The target is a DUF2384 domain-containing protein from Marinobacter. Its site combines helical surfaces with neighboring loops, and the binder is an antibody Fv.

Target sequence: MHHPPWKLRRLGGGHHQVILGYTHKCDNRNRRYAMDAATQQSRRDAAFQILTTWRLDPQQKDQLLDEYENVLSVLSIADSLYAIYEGDADRASRWPSRPNAAFGGQTPLEAMLSGDCERVRKYLKYHVYNA

Starting binder: VH: EVQLVESGGGLIQPGGSLRLSCSASEFTLRKYATTWVRQAPGKGLEWVSIIGRFAELDYADSVKGRFSISRDDSRNTLYLQMNSLRAEDTAVYYCARGPGRRRRRGTSYDFDIWGQGTMVTVSS VL: QSALTQPPSASGSPGQSVTISCTGTRSDVESLGRVSWYQQHPGKAPKLIISEVNKRPSGVPARFSGSKSGNRASLTVSGLQTEDEADYYCSSARTKTDKLVFGTGTKVTVL

Computed backbone of the complex, before any changes:
Amino acid sequence: MHHPPWKLRRLGGGHHQVILGYTHKCDNRNRRYAMDAATQQSRRDAAFQILTTWRLDPQQKDQLLDEYENVLSVLSIADSLYAIYEGDADRASRWPSRPNAAFGGQTPLEAMLSGDCERVRKYLKYHVYNA
Amino acid sequence: EVQLVESGGGLIQPGGSLRLSCSASEFTLRKYATTWVRQAPGKGLEWVSIIGRFAELDYADSVKGRFSISRDDSRNTLYLQMNSLRAEDTAVYYCARGPGRRRRRGTSYDFDIWGQGTMVTVSS
Amino acid sequence: QSALTQPPSASGSPGQSVTISCTGTRSDVESLGRVSWYQQHPGKAPKLIISEVNKRPSGVPARFSGSKSGNRASLTVSGLQTEDEADYYCSSARTKTDKLVFGTGTKVTVL
């Protein structure tokens, strides 16, 4: 008995399936599930390392990265920070933990932990495109 | 024509509060780092607080927890809310414009436009 | 309370040169970042005269020049003129925090 590919999404898969979750929907579906899961884990690992440089504690990192959309937002935010600080990794890594006028005096990290990663991502994208 | 104008200074008793304003003409405050710097009578310049070019907030240790910097983008005005004022807060307060967002990596905080200052006197 | 030390005074006759030092005294400013210099006449706001160690903003006379070596920056006023009599402040940001620091100030007197 085969289960649908979308029941494997709790294992971090998109179009790819882990070996145990083979489906018949397309020729490379099992490989695509495995690659999506490996890709998602690779991105989660990268985001976790980025959050470590932003000085979050381990519980906060796990909380933030529980949602995959937040993983993608963290990667986008990191890219934008290094662009606007022109490769100054020290200044880029300090921005998220500093109180910020665009976020009502909260830190961008506080906004992200309260569910507003998209607002932080969009704020920084505005500066990249309009700088 | 490009200028900053401070207001809101005056005489206040210790423990009191004041809000300083800094109005900008002919440039958009939001696009620049903006700072408050104070100078006690006969003394040197002392940094007080900043909104950085990416909106980050920071304070000198001597005012942290008592002072709050803010900006109203619709009025193009920088503010300094000063609470729990002490005699040592007596100074001329200047606002100044720092680097814009297009500044290079490692850009120093160079303040090229200053207001005339507003005097705050904290005395019984 | 400043981490940037300047001599309290300096003087010279018209046409001479005066050099003002600015020295970092704490570990977080021991290697000065990009230093700026400000001129302040009595009763007036500070005016930026040197940015990024050695750059003159528009309208600043060429007799003002800046340099840096290690934790020491210098402002030189050559061809000293009466209107150069003022207080001079260096400024930098602390390397790790970007908090601003002003020097202790130097009064320049033209004799």
């Amino acid at each position: 008995m085969h289960h649908p590919p979308w029941k494997l999404r709790r294992l971090g898969g998109g179009h790819h399936q882990v070996i145990l979750g083979y489906t018949h929907k397309c020729d490379n579906r099992n490989r695509r599930y495995a690659m999506d899961a490996a890709t998602q884990q690779s991105r989660r690992d990268a985001a976790f390392q980025i959050l470590t440089t932003w000085r979050l504690d381990p519980q906060q990192k796990d909380q933030l990265l529980d949602e995959y959309e937040n993983v993608l937002s963290v990667l986008s935010i990191a890219d934008s920070l290094y662009a606007i600080y022109e490769g100054d990794a020290d200044r880029a890594s300090r921005w998220p933990s500093r109180p910020n006028a665009a976020f009502g005096g909260q830190t961008p990290l506080e906004a992200m932990l309260s569910g507003d990663c998209e607002r932080v991502r969009k704020y920084l994208k505005y500066h990249v495109y309009n700088a | 024509e490009v200028q900053l104008v401070e207001s809101g200074g005056g005489l206040i008793q210790p423990g009191g509060s004041l809000r300083l304003s800094c109005s900008a003409s002919e440039f958009t405050l939001r696009k620049y780092a903006t700072t408050w710097v104070r100078q006690a009578p006969g003394k040197g310049l002392e940094w007080v607080s900043i909104i950085g070019r990416f909106a980050e907030l920071d304070y000198a240790d001597s005012v942290k927890g008592r002072f709050s910097i803010s900006r109203d983008d619709s009025r193009n005005t920088l503010y300094l809310q000063m609470n729990s004022l002490r005699a040592e807060d007596t100074a001329v307060y200047y606002c100044a414009r720092g680097p814009g967002r297009r500044r290079r990596r490692g850009t120093s905080y160079d303040f090229d436009i200053w207001g005339q200052g507003t005097m705050v006197t904290v005395s019984s | 309370q400043s981490a940037l030390t300047q001599p309290p005074s300096a003087s010279g006759s018209p046409g001479q040169s005066v050099t003002i030092s600015c020295t970092g005294t704490r570990s977080d400013v021991e290697s000065l970042g990009r230093v700026s210099w400000y001129q302040q006449h009595p009763g007036k706001a500070p005016k930026l005269i040197i940015s990024e160690v050695n750059k003159r903003p528009s309208g600043v006379p060429a007799r003002f020049s800046g340099s840096k070596s290690g934790n020491r920056a210098s402002l030189t006023v050559s061809g000293l003129q009466t209107e150069d009599e003022a207080d001079y402040y260096c400024s930098s940001a602390r390397t790790k925090t970007d908090k601003l620091v002003f020097g202790t100030g130097t009064k320049v007197t033209v004799l």

Every structure and every effect on binding here is a computational prediction, not a measurement. Numbering runs sequentially along each chain; binder residues carry VH or VL, and unprefixed residues are the target's.

At the start, VH Phe54 rests against the target's Ile84, Tyr85 and His127, while the next few VH residues follow the target loop from Arg98 to Ala102. VL Asp98 forms salt bridges with Arg91, Arg94 and Arg98.

True or false: with VH p.Ala55Leu, p.Glu56Ile and p.Arg102Leu, predicted binding falls below that of the starting design? True, and by a wide margin. VH Ala55 originally sits against Ala101 and Ala102, and VH Glu56 bonds to Tyr85 and Arg98. The mutant cannot be placed reliably, so crowding and lost charge pairing are only possible explanations. The start remains the running best.

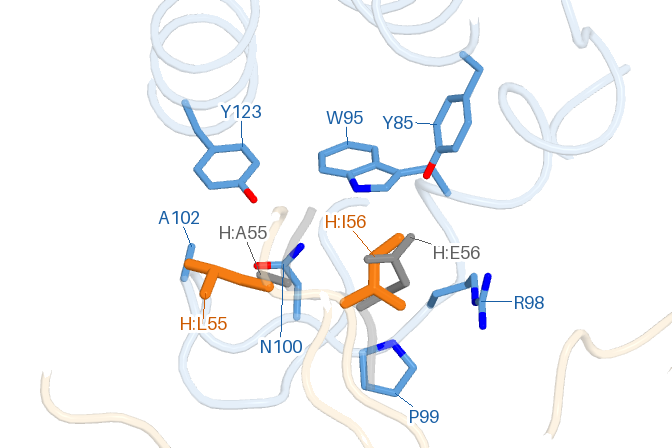
VH p.Ala55Leu and p.Glu56Ile near Tyr85, Arg98 and Ala102, with old side chains gray, new ones orange and target residues blue. Each close-up shows one of several predicted models, with close polar atoms joined by dashes; the text counts only contacts that most of the models share.

Is predicted binding lower or higher after VH p.Arg53Gln, p.Leu57Val and p.Arg102Gln? Lower. VH Val57 keeps the backbone hydrogen bond to Pro99 but, unlike leucine, does not reach Asn100. VH Gln53 gives up a faint touch on His127, and VH Gln102 moves from grazing Ala131 to lying against Arg91. Nearby packing on Ala101 and the VH Asp58 salt bridge to Arg98 also go, suggesting a looser hold on the loop.

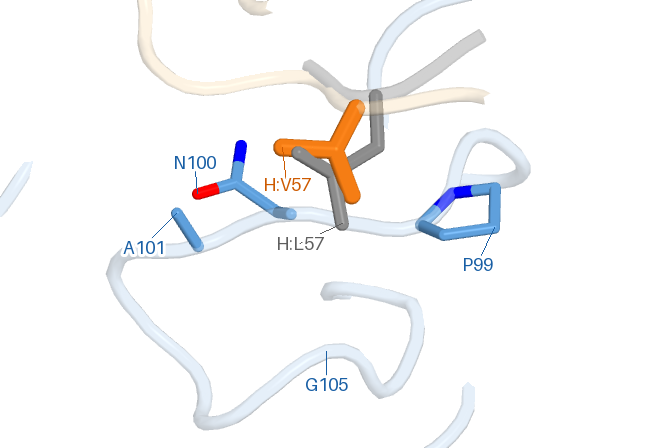
VH p.Leu57Val beside target Pro99, Asn100 and Ala101.

Were the binder to carry VH p.Glu56Asp and p.Arg102Gly, how would it fare? Likely on par with the running best, which stays. The shorter VH Asp56 loses the Tyr85 hydrogen bond but still meets Trp95 and pairs with Arg98. VH Gly102 sheds only a marginal contact. Elsewhere, a new backbone bond from VH Gly106 to Arg91 may offset the loss of the VH Asp58 salt bridge.

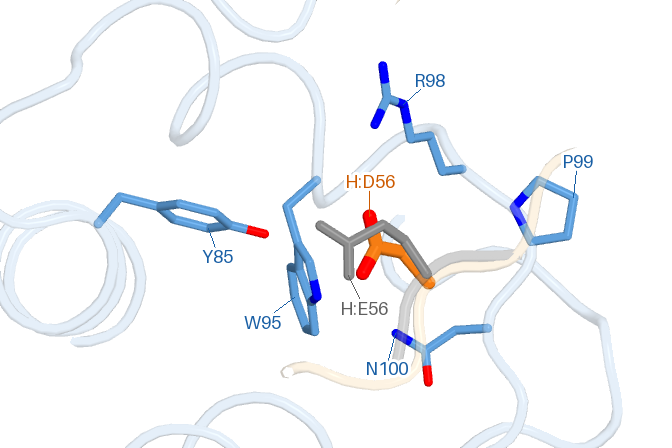
VH p.Glu56Asp near target Tyr85, Trp95 and Arg98, with the old binder laid onto the new pose.

True or false: VH p.Leu57Trp and p.Arg101Tyr, with VL p.Thr95Trp, weaken predicted binding? True, severely. Beforehand, VH Leu57 lies along Pro99 to Ala101, VH Arg101 hydrogen-bonds to His127, and VL Thr95 has no stable contact. Three aromatic rings may be too bulky, but with no dependable structure for the mutant, none can be singled out.

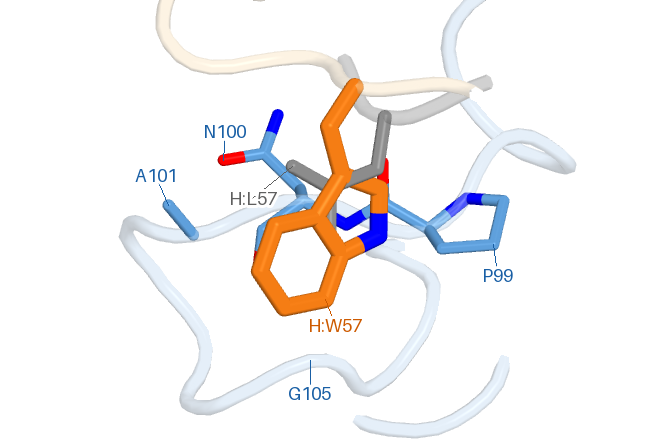
VH p.Leu57Trp beside target Pro99, Asn100 and Ala101.

Does modelled binding go down or up with VH p.Phe54Pro, p.Ala55Pro and p.Arg101Gly? Far down. The VH Phe54 backbone normally bonds to Trp95, Asn100 and Tyr123, and that of VH Ala55 to Ala101. Proline restricts backbone shape and lacks an amide hydrogen, while glycine removes the VH Arg101 side chain from His127. Either could matter, though no trustworthy arrangement emerges to check.

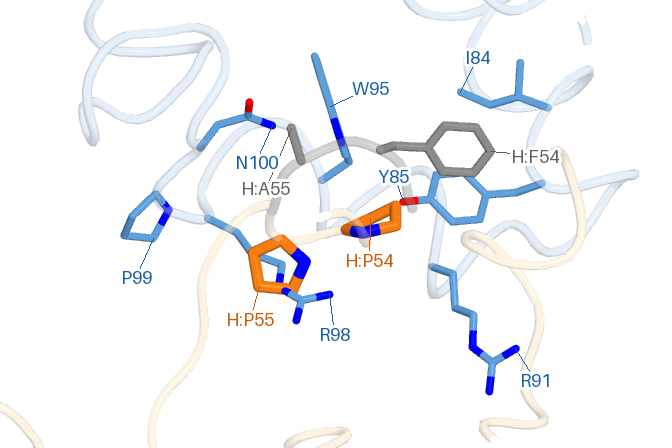
VH p.Phe54Pro and p.Ala55Pro laid onto the earlier design's pose, near target Tyr85, Trp95 and Asn100.

How would a binder with VH p.Arg53Ile and p.Ser108Glu compare? It is predicted to bind better, and becomes the running best. VH residue 53 trades a glancing contact with His127 for one with Tyr123, and VH residue 108 has no lasting partner either way. The contacts do not explain the gain.

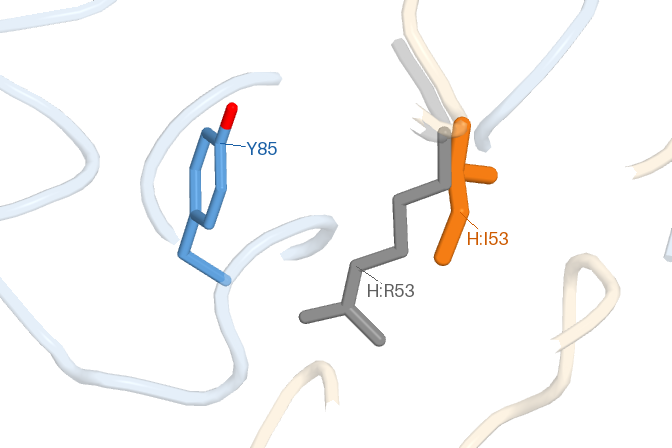
VH p.Arg53Ile with target Tyr85.

True or false: adding VH p.Asp58Glu and p.Arg105Gly reduces expected binding? False; it is about the same, and neither is kept. VH Glu58 only brushes Arg98, where aspartate makes a salt bridge, and VH residue 105 stays unengaged. That particular bridge appears dispensable.

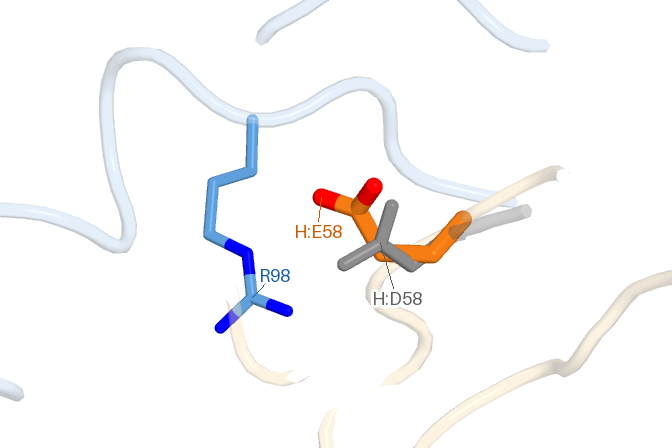
VH p.Asp58Glu beside target Arg98.

Is computed binding lower or higher after VH p.Glu56Gln and p.Arg105Gly? Lower. VH Gln56 still lies against Trp95 and Arg98 but loses the Tyr85 hydrogen bond, while VH Gly105 now skims Ile84. The glycine is tolerated in the previous mutant, which casts suspicion on the glutamine. Since VH Asp56 also lacks the Tyr85 bond in a mutant that holds level, losing negative charge beside Arg98 is the likelier cause.

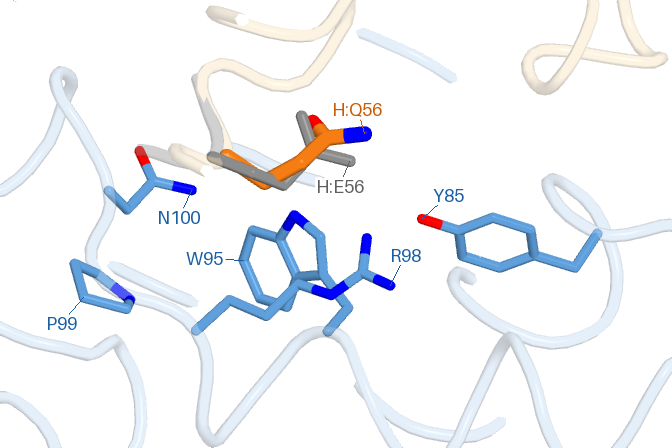
VH p.Glu56Gln near target Tyr85, Trp95 and Arg98.

Were the binder to take VH p.Phe54Leu, p.Glu56Asp and p.Arg102Gly, how would it do? Better, by prediction, and all three carry forward. VH Leu54 retains phenylalanine's contacts and adds packing against Trp95, Tyr123 and Leu124, as though a branched side chain fits this hydrophobic pocket more snugly. VH Asp56 exchanges the Tyr85 bond for an Arg98 salt bridge, which glutamate lacks in the preceding running best, and VH Gly102 stays peripheral. Those two substitutions are neutral together earlier, pointing to leucine, although the background differs.

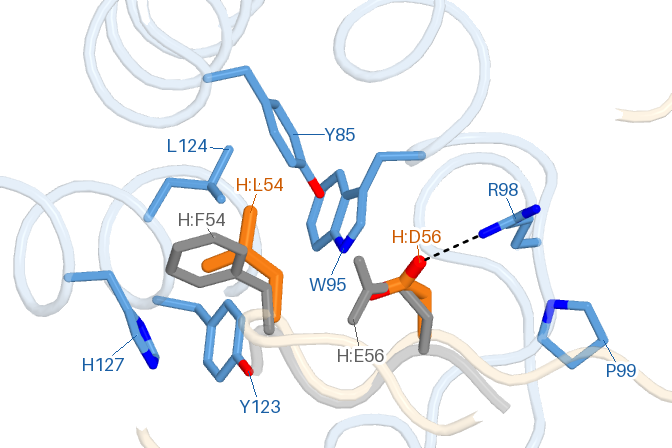
VH p.Phe54Leu and p.Glu56Asp among target Trp95, Arg98, Tyr123 and Leu124.

True or false: with VH p.Ala55Tyr and p.Arg101Leu, modelled binding falls short of the running best? True. VH Tyr55 keeps its backbone bond to Ala101 and adds packing there. VH Leu101, however, cannot reproduce arginine's hydrogen bond to the His127 backbone and merely grazes Ile84 and Ala131. VL Asp98 also loses its bridge to Arg98, so the polar losses may outweigh the added packing.

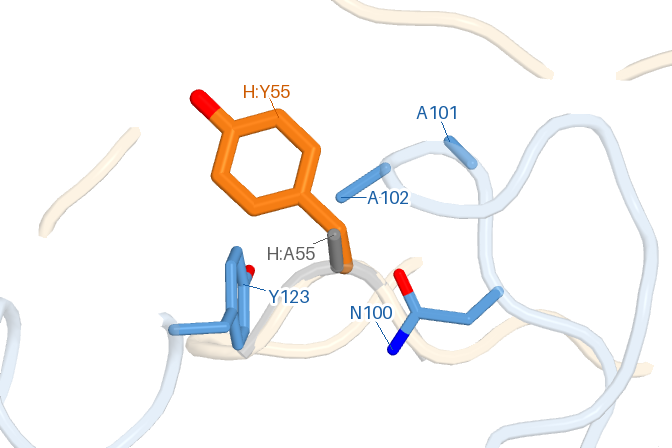
VH p.Ala55Tyr near target Asn100, Ala101 and Ala102.

Do VH p.Asp58Ile and p.Arg105Ala lower or raise predicted binding? They raise it, giving a new running best. VH Ile58 replaces a salt bridge to Arg98 with packing, which arginine's hydrocarbon stem can support. VH Ala105 settles against hydrophobic Ile84, where arginine has no steady partner. The binder also shifts, bringing VH Ile51 against Ala101 and VH Ala55 against Ala101 and Ala102, so the benefit may be spread across the interface.

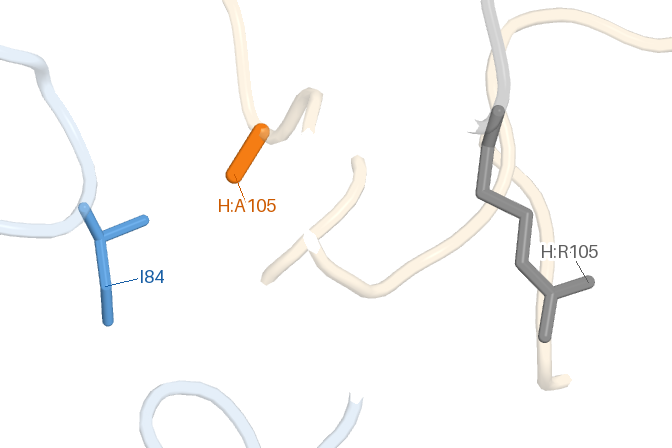
VH p.Arg105Ala beside target Ile84, with the old binder laid onto the new pose.

How would the binder fare with VH p.Gly102Asp, p.Arg104Asn and p.Gly106Leu? Likely about the same, so the running best stands. VH Asn104 gives up a salt bridge to Glu86, VH Leu106 loses a backbone bond to Arg91, and all three new residues touch the target only lightly. Those bonds may contribute little.

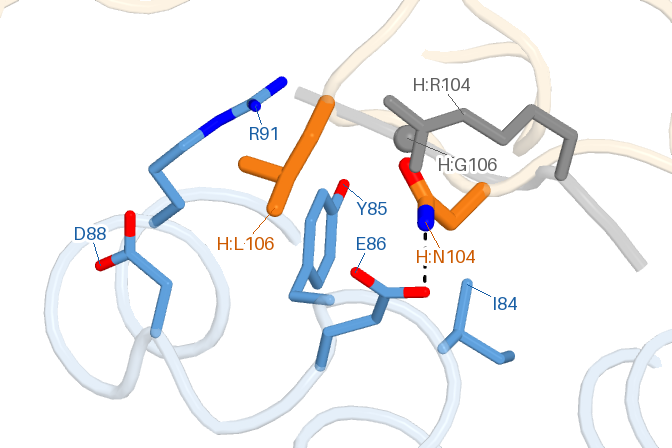
VH p.Gly106Leu and p.Arg104Asn near target Ile84, Glu86 and Arg91.

True or false: VH p.Leu54Trp and p.Leu57Tyr leave predicted binding weaker? True. VH Trp54 loses leucine's contact with Leu124 and the backbone bond to Tyr123, perhaps because the large ring seats poorly. VH Tyr57 keeps its loop contacts and adds Ala101, but VH Ile51 leaves that residue. Either substitution could be responsible.

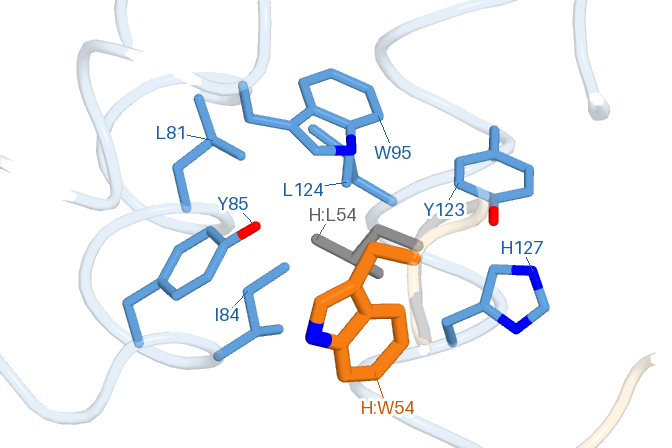
VH p.Leu54Trp among target Ile84, Trp95, Tyr123 and Leu124.

Is expected binding lower or higher after VH p.Ile53Tyr and p.Leu57Ala? Lower. VH Tyr53 turns faint contacts into packing on Ile84 and His127, with a hydrogen bond to the latter, while VH Arg101 stops packing on Tyr126 and His127. VH Ala57 keeps its backbone bond but loses packing against Pro99 and Asn100, plausibly because it is too short.

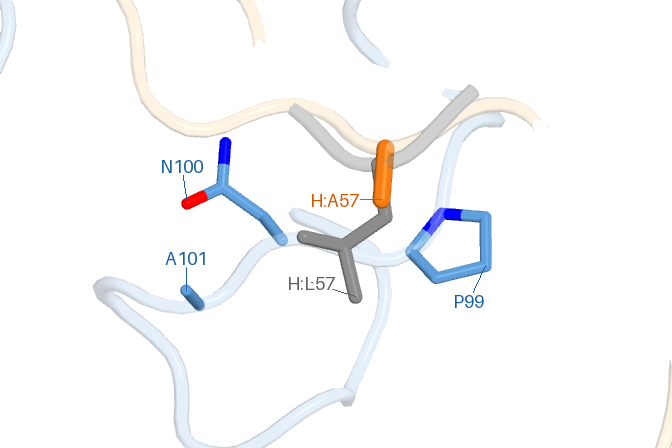
VH p.Leu57Ala beside target Pro99, Asn100 and Ala101.

The overall best design combines VH p.Arg53Ile, p.Phe54Leu, p.Glu56Asp, p.Asp58Ile, p.Arg102Gly, p.Arg105Ala and p.Ser108Glu with an unchanged VL. It is predicted to bind far better than the start, through a confidently modelled interface.

Final binder: VH: EVQLVESGGGLIQPGGSLRLSCSASEFTLRKYATTWVRQAPGKGLEWVSIIGILADLIYADSVKGRFSISRDDSRNTLYLQMNSLRAEDTAVYYCARGPGRGRRAGTEYDFDIWGQGTMVTVSS VL: QSALTQPPSASGSPGQSVTISCTGTRSDVESLGRVSWYQQHPGKAPKLIISEVNKRPSGVPARFSGSKSGNRASLTVSGLQTEDEADYYCSSARTKTDKLVFGTGTKVTVL

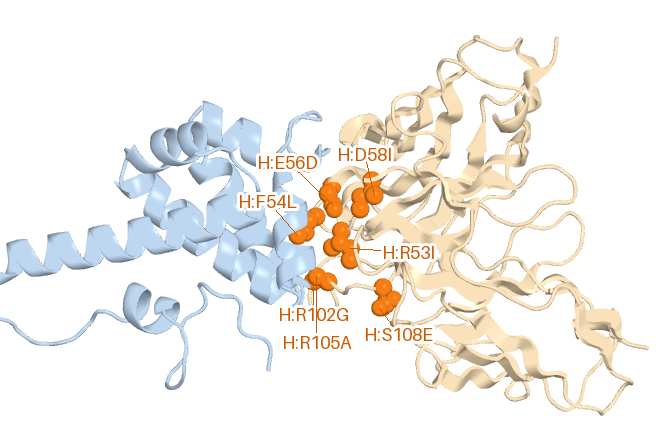
The final complex, with the target pale blue, the binder pale orange and side chains that differ from the start as orange spheres.

The predictions favor an interface built on VH residues 54 to 58, with their backbone hydrogen bonds intact. That means leucine at VH 54 for the hydrophobic pocket, a small alanine at VH 55, an acid at VH 56 beside Arg98, and leucine at VH 57 along Pro99 and Asn100. Nonpolar residues at VH 58 and 105 are favored as a pair, with support from VH Arg101 at His127 and VL Asp98 among the target's arginines.

Mutants that put prolines or larger side chains at VH 54 and 55, remove the charge at VH 56, resize VH 57 or replace VH Arg101 are all predicted to fare worse. These are the changes to avoid, bearing in mind that each is tested only alongside other substitutions.